# Mutations in a nanobody designed against an AraC family regulator

The starting design is a nanobody (VHH) modelled against a largely helical site on an AraC family transcriptional regulator from Bacteroidota. All structures and binding outcomes here are predicted, not measured.

Target: MMVSDTTVQQAAKYILENLDRRGLSVHEVARAVYISERQFYRHLKKTTGMTPYLFIQKIRLQEAKHLADEKAVDSIEELARSVGYTRADHFVHLFSRKFGRHPQDILDS

Starting nanobody: QVQLQESGGGLVQAGGSLRLSCAASGSSVSKNDVTWYRQAPGKQREWVATMYSRGVPLYASSVEGRFTLSRDNAKNTVYLQMNSLKPEDTAVYYCNLQKGSSHYWGQGTQVTVSS

The predicted pose of the binder on its target:
Amino acid sequence: MMVSDTTVQQAAKYILENLDRRGLSVHEVARAVYISERQFYRHLKKTTGMTPYLFIQKIRLQEAKHLADEKAVDSIEELARSVGYTRADHFVHLFSRKFGRHPQDILDS
Amino acid sequence: QVQLQESGGGLVQAGGSLRLSCAASGSSVSKNDVTWYRQAPGKQREWVATMYSRGVPLYASSVEGRFTLSRDNAKNTVYLQMNSLKPEDTAVYYCNLQKGSSHYWGQGTQVTVSS
């Protein structure tokens, strides 16, 4: 399959639908949009400025922010797990760096 | 017969703001993914931002922090707020709605950012 105008949008959709899977990988995302990992890397870098690893991380954290804002989960552990992080401390570090706030403060607000 | 109409383009000085609208008929913006693309003369069309049906926005790195998506379900419209505009943002902006495997495109709206 050749890279198309909609490939980035389709990759992000696949990631959003599979966020809680611990094994979600760059290889799996590329396969889901029917391109090679190399094509995925090149296309993502060109269109978003990101590597595939950072792209997946961005989507996980943006969804975590959405869930926290909606109060859709009851704890940081559940929030982290819902977006595919097994270590809550690592998740809190990444989230806080990206959004400038501790996720517990958003959940409590 | 899904139809999309972009509006809100125009001429603006660098540093200025514009808000683009993508008004849809024949399908709901709240149930489908809506994407903005742009194309400058002589360049390939590039992805700008997507509002996914579940309400999660995603942005290209070149516009993140300056552009913001929102939607008004009552008007069946997705908005792209563009702040801190640069000459590099000059392009025709196209709205796309994905329903299943089908993509629907508007005719585009011109944005011109002068220095």

Numbering is sequential along each chain, not by an antibody scheme. The nanobody's CDR2 lies across target residues 9–16 and 55–66, CDR1 reaches target Gln9 and Lys13, and CDR3 meets target Thr6, Gln9 and Gln10. The framework adds packing on target Val8 and Thr48 and salt bridges to target Asp5, Lys58 and Lys98. Each mutant is made from, and compared with, the reference: the best nanobody so far.

(1) Asp33Glu lengthens a CDR1 residue that hydrogen-bonds to target Gln9 and forms a salt bridge with target Lys13. The result is a predicted loss. The mutant cannot be placed on the target with confidence, so the structural cause is unclear.

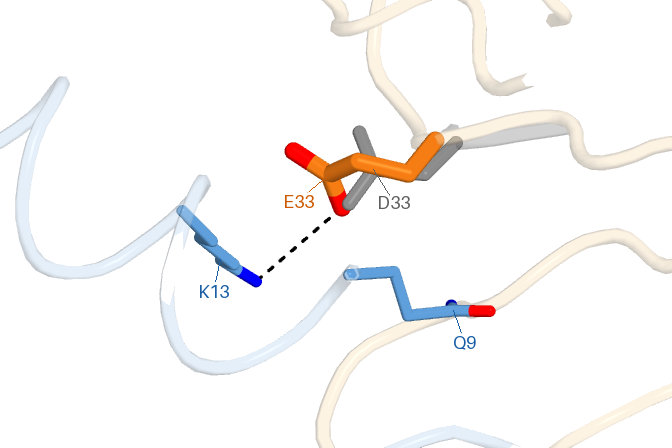
Asp33Glu beside target Gln9 and Lys13, with the old side chain gray, the new one orange and target residues blue. Only one of the repeated predictions is pictured each time, with dashes for its possible hydrogen bonds; a bond that most other predictions lack is treated as absent in the text.

(2) Tyr52Phe removes a CDR2 hydroxyl. The tyrosine packs against target Gln9, Ala12, Lys13 and Leu16 and hydrogen-bonds to the Gln9 backbone. A gain is predicted, and this mutant becomes the reference. Phenylalanine gives up Gln9 but keeps the other packing, while binder Arg54 gains contact with target Leu16. This mostly nonpolar patch probably suits a plain ring.

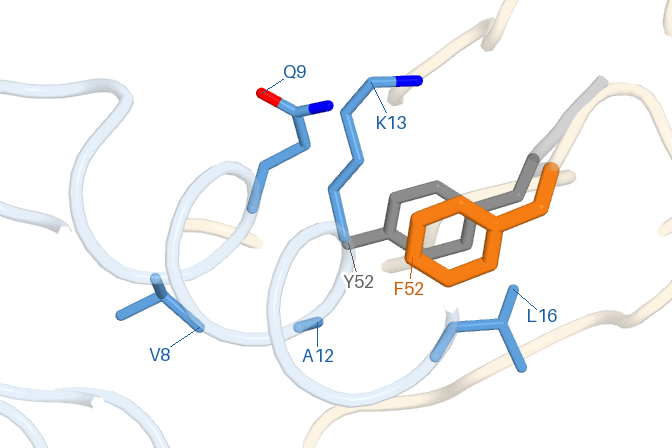
Tyr52Phe with target Val8, Gln9, Ala12, Lys13 and Leu16.

(3) Asp33Glu + Gly55Tyr alters the salt-bridge partner of target Lys13 and a CDR2 glycine that grazes target His66. Predicted binding is essentially unchanged, and neither mutation is kept. Glu33 retains the salt bridge, and Tyr55 makes no substantial contact. Glutamate thus seems tolerable in this setting, unlike in mutant 1.

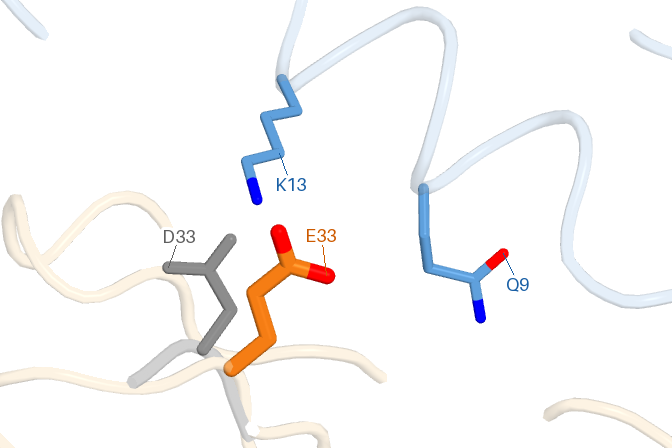
Asp33Glu with target Gln9 and Lys13.

(4) Phe52Trp enlarges the ring resting on target Ala12, Lys13 and Leu16. This brings a predicted loss. Tryptophan covers the same residues, but binder Arg54 loses its packing on target Leu16, suggesting that the extra bulk disturbs the loop.

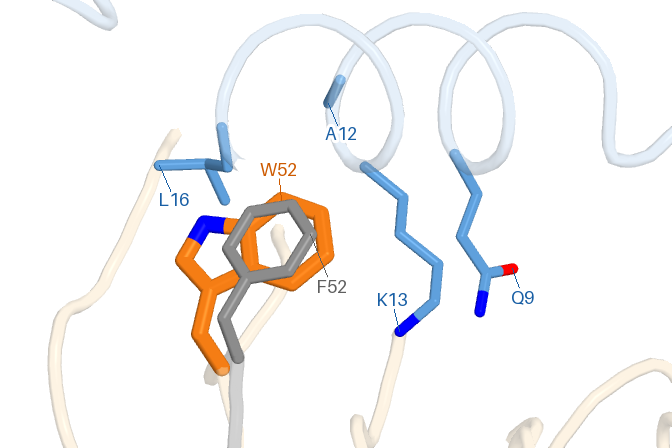
Phe52Trp with target Gln9, Ala12, Lys13 and Leu16.

(5) Arg54Met replaces a CDR2 residue that packs on target Leu16, forms a salt bridge with target Glu63 and hydrogen-bonds through its backbone to target His66. The mutant shows a predicted loss. Methionine preserves the packing and the backbone bond, which points to the missing salt bridge as the cause.

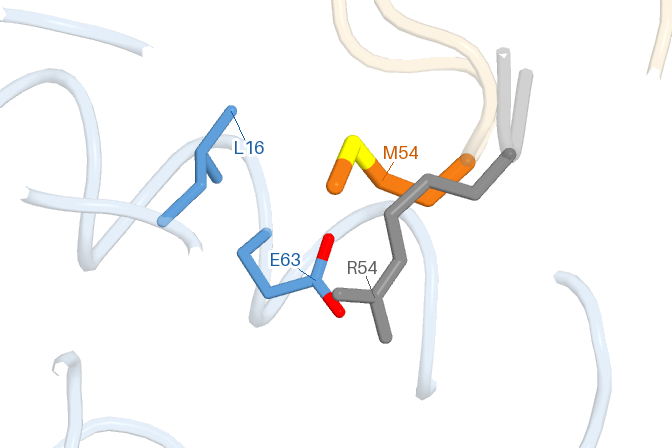
Arg54Met with target Leu16 and Glu63.

(6) Phe52Trp + Val56Leu enlarges both the ring on target Ala12, Lys13 and Leu16 and a CDR2 valine lying against target His66. The predicted loss is large. Trp52 keeps the ring's partners, while Leu56 moves to target Gln62 and Lys65. Since Phe52Trp alone costs less, the leucine probably adds to the penalty.

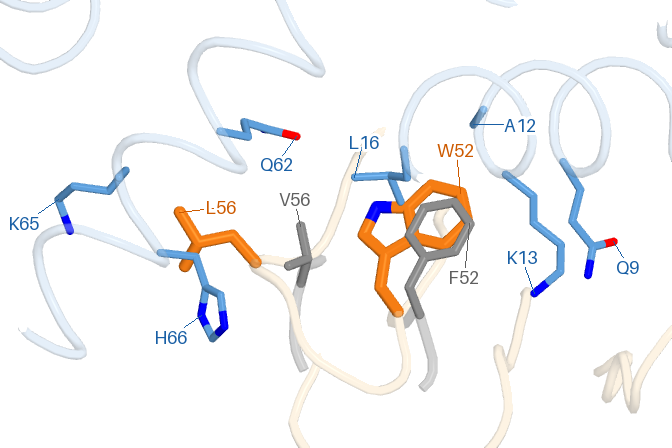
Phe52Trp + Val56Leu with target Gln9, Ala12, Lys13, Leu16, Gln62, Lys65 and His66.

(7) Arg54Glu reverses the charge of the residue touching target Leu16, Glu63 and His66. A loss is predicted. Only the backbone bond to His66 survives, and an acid is probably unwelcome near Glu63.

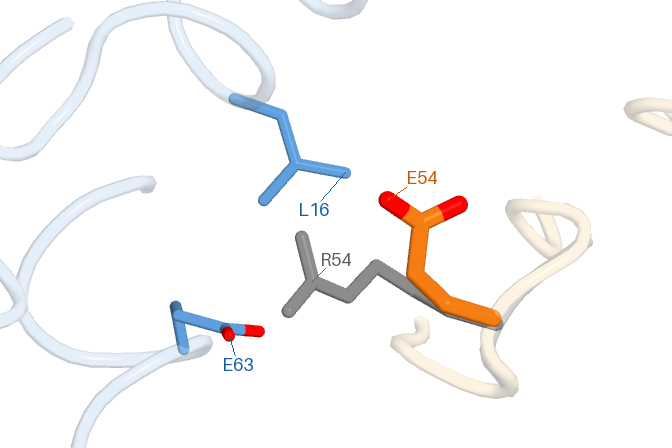
Arg54Glu with target Leu16 and Glu63.

(8) Phe52Arg + His103Gly replaces the ring on target Ala12, Lys13 and Leu16 and a CDR3 histidine that packs on target Thr6. Together they give a large predicted loss. No reliable binding geometry emerges. A positive charge near target Lys13 and the removal of CDR3 packing could each contribute.

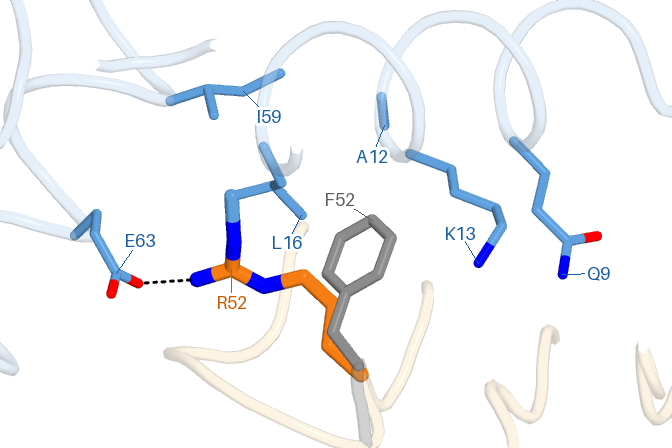
Phe52Arg with target Gln9, Ala12, Lys13, Leu16, Ile59 and Glu63.

(9) Leu58Tyr changes a CDR2 residue seated against target Phe55, Lys58 and Ile59. The outcome is a large predicted loss. The nanobody's placement becomes uncertain, perhaps because this hydrophobic site cannot hold a longer, rigid side chain with a polar tip.

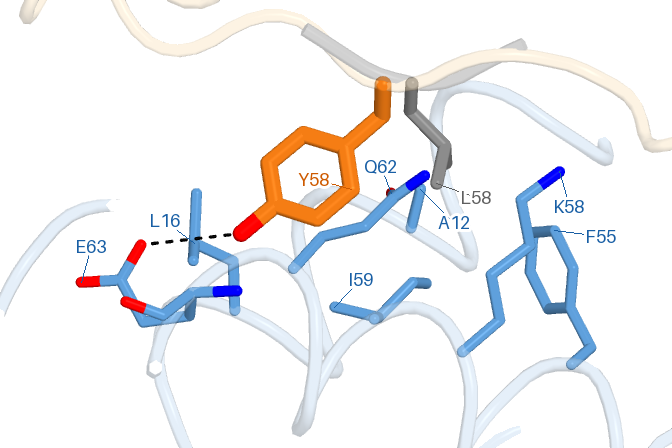
Leu58Tyr with target Ala12, Leu16, Phe55, Lys58, Ile59, Gln62 and Glu63.

(10) Phe52Leu puts an aliphatic side chain in place of the ring on target Ala12, Lys13 and Leu16. The exchange yields a predicted loss. Leucine reaches only Leu16, so hydrophobicity seems insufficient without the ring's broad face.

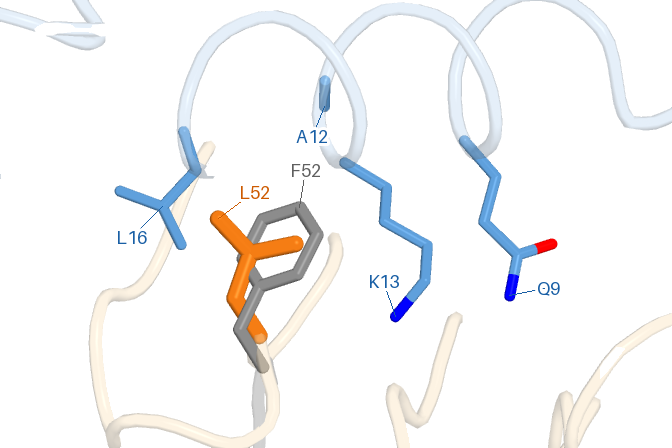
Phe52Leu with target Gln9, Ala12, Lys13 and Leu16.

(11) Arg54Thr shortens and neutralizes the residue contacting target Leu16, Glu63 and His66. A predicted loss follows. Threonine only brushes Leu16 and His66. Like methionine and glutamate, it offers Glu63 no positive charge, the likely shared defect.

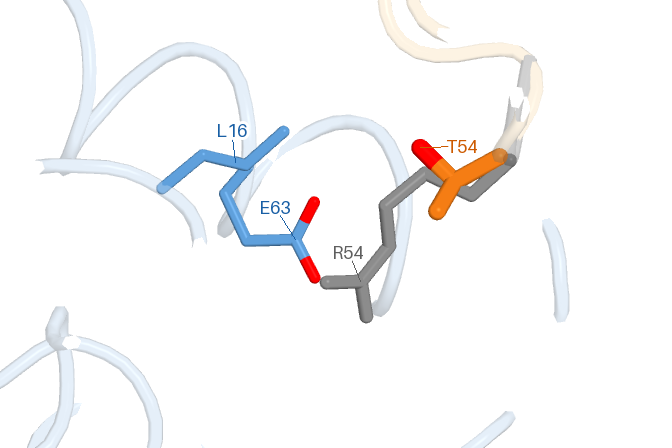
Arg54Thr with target Leu16 and Glu63.

(12) Thr35His enlarges a CDR1 residue that makes only marginal contact with target Gln9. There is no clear predicted change, and the reference stays. Histidine packs on Gln9, but the nanobody shifts and binder Leu58 loses contact with target Ile59. New and lost contacts may offset each other.

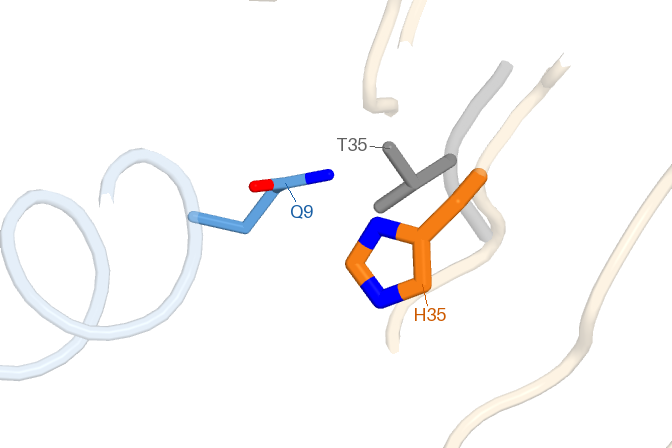
Thr35His with target Gln9.

(13) His103Tyr changes the CDR3 ring that lies on target Thr6. The mutant shows a predicted gain and becomes the reference. Tyrosine keeps Thr6, packs on target Gln9 and hydrogen-bonds to target Gln10, so its longer reach probably suits this polar stretch of helix. Binder Thr35 also engages target Gln9, although that occurs in several losing mutants too.

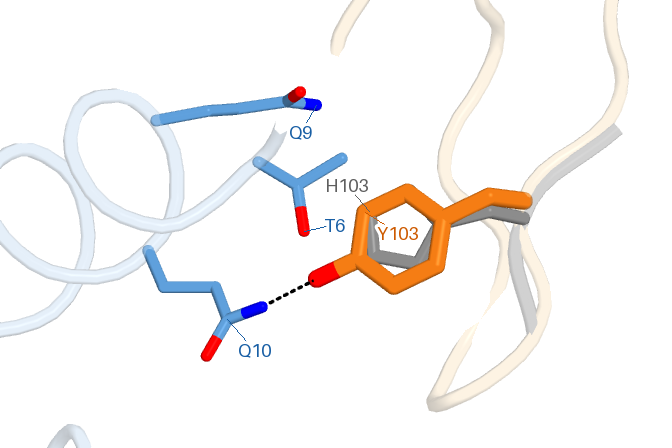
His103Tyr with target Thr6, Gln9 and Gln10.

(14) Phe52Pro + Arg54Asn replaces the ring on target Ala12, Lys13 and Leu16 and the arginine touching target Leu16, Glu63 and His66. A large loss is predicted. Pro52 contacts only Leu16, Asn54 makes a neutral hydrogen bond to Glu63, and binder Leu58 leaves target Phe55 and Lys58. CDR2 appears to loosen broadly, though the two mutations' effects cannot be separated.

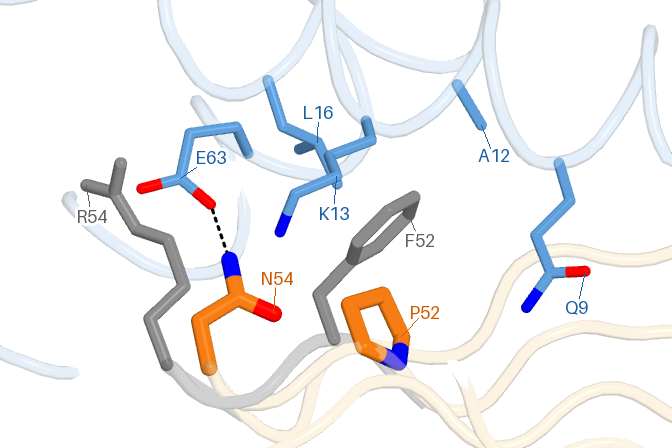
Phe52Pro + Arg54Asn with target Gln9, Ala12, Lys13, Leu16 and Glu63.

(15) Thr35Ser + Pro57Thr alters the threonine that now packs on and hydrogen-bonds to target Gln9, and a CDR2 proline at the edge of target Gln62. The pair gives a large predicted gain and is carried forward. Ser35 keeps the hydrogen bond, and the Thr57 backbone forms one with Gln62. Binder Val56 leaves target His66 and gains packing on target Leu16 and Glu63. Replacing proline frees a backbone NH and may let the loop settle, but neither mutation is tested alone.

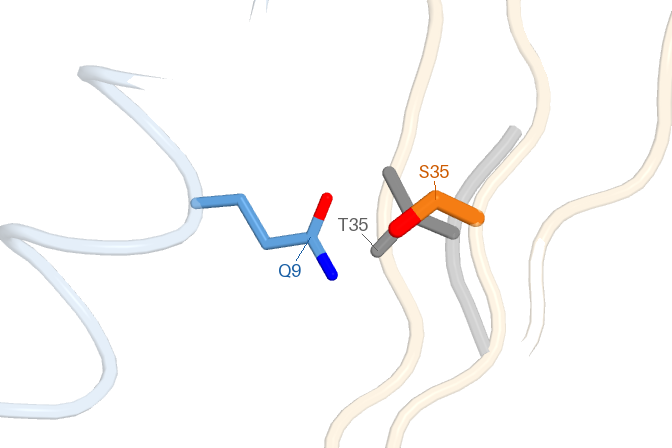
Thr35Ser with target Gln9.

(16) Ser35Ala + Val56Ser removes the hydroxyl bonded to target Gln9 and makes polar the residue packed on target Leu16, Gln62 and Glu63. The combination produces a predicted loss. Ala35 scarcely reaches Gln9, Ser56 hydrogen-bonds to Glu63 and lies against target His66, and binder Thr57 loses its bond to Gln62. Either the missing hydroxyl or the reduced nonpolar packing could be responsible.

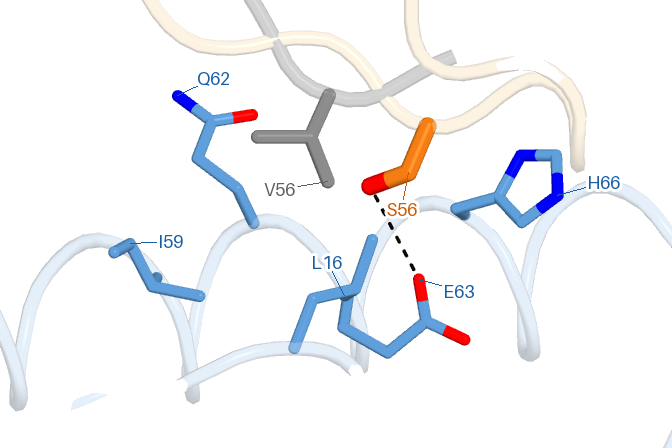
Val56Ser with target Leu16, Ile59, Gln62, Glu63 and His66.

The best design overall is mutant 15, carrying Thr35Ser + Tyr52Phe + Pro57Thr + His103Tyr. It shows a large predicted gain over the start and a confidently modelled interface.

Final nanobody: QVQLQESGGGLVQAGGSLRLSCAASGSSVSKNDVSWYRQAPGKQREWVATMFSRGVTLYASSVEGRFTLSRDNAKNTVYLQMNSLKPEDTAVYYCNLQKGSSYYWGQGTQVTVSS

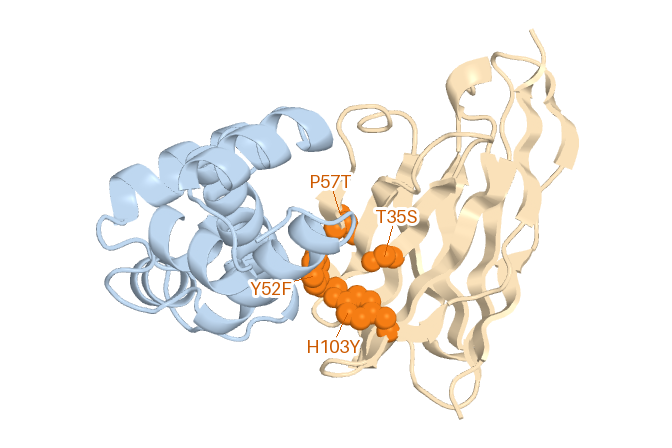
The final complex, with the target pale blue, the binder pale orange and side chains that differ from the start as orange spheres.

The predictions favor a closely fitted CDR2. Binder position 52 does best with phenylalanine over target Ala12, Lys13 and Leu16, position 54 with arginine opposite target Glu63, and position 58 with leucine against target Phe55, Lys58 and Ile59. Valine at 56 and threonine at 57 complete the loop, although the evidence for both comes from paired mutations.

Around this core, the models favor polar partners: binder Asp33 for target Lys13, a small hydroxyl side chain at binder position 35 for target Gln9, and the untested framework salt bridges from Arg45 to target Asp5 and Glu64 to target Lys58. Tyrosine is preferred to histidine at binder position 103, though it is not among the final model's main contacts. The predictions argue against enlarging or removing the ring at 52, losing the positive charge at 54, placing tyrosine at 58 and, less certainly, making 56 larger or polar.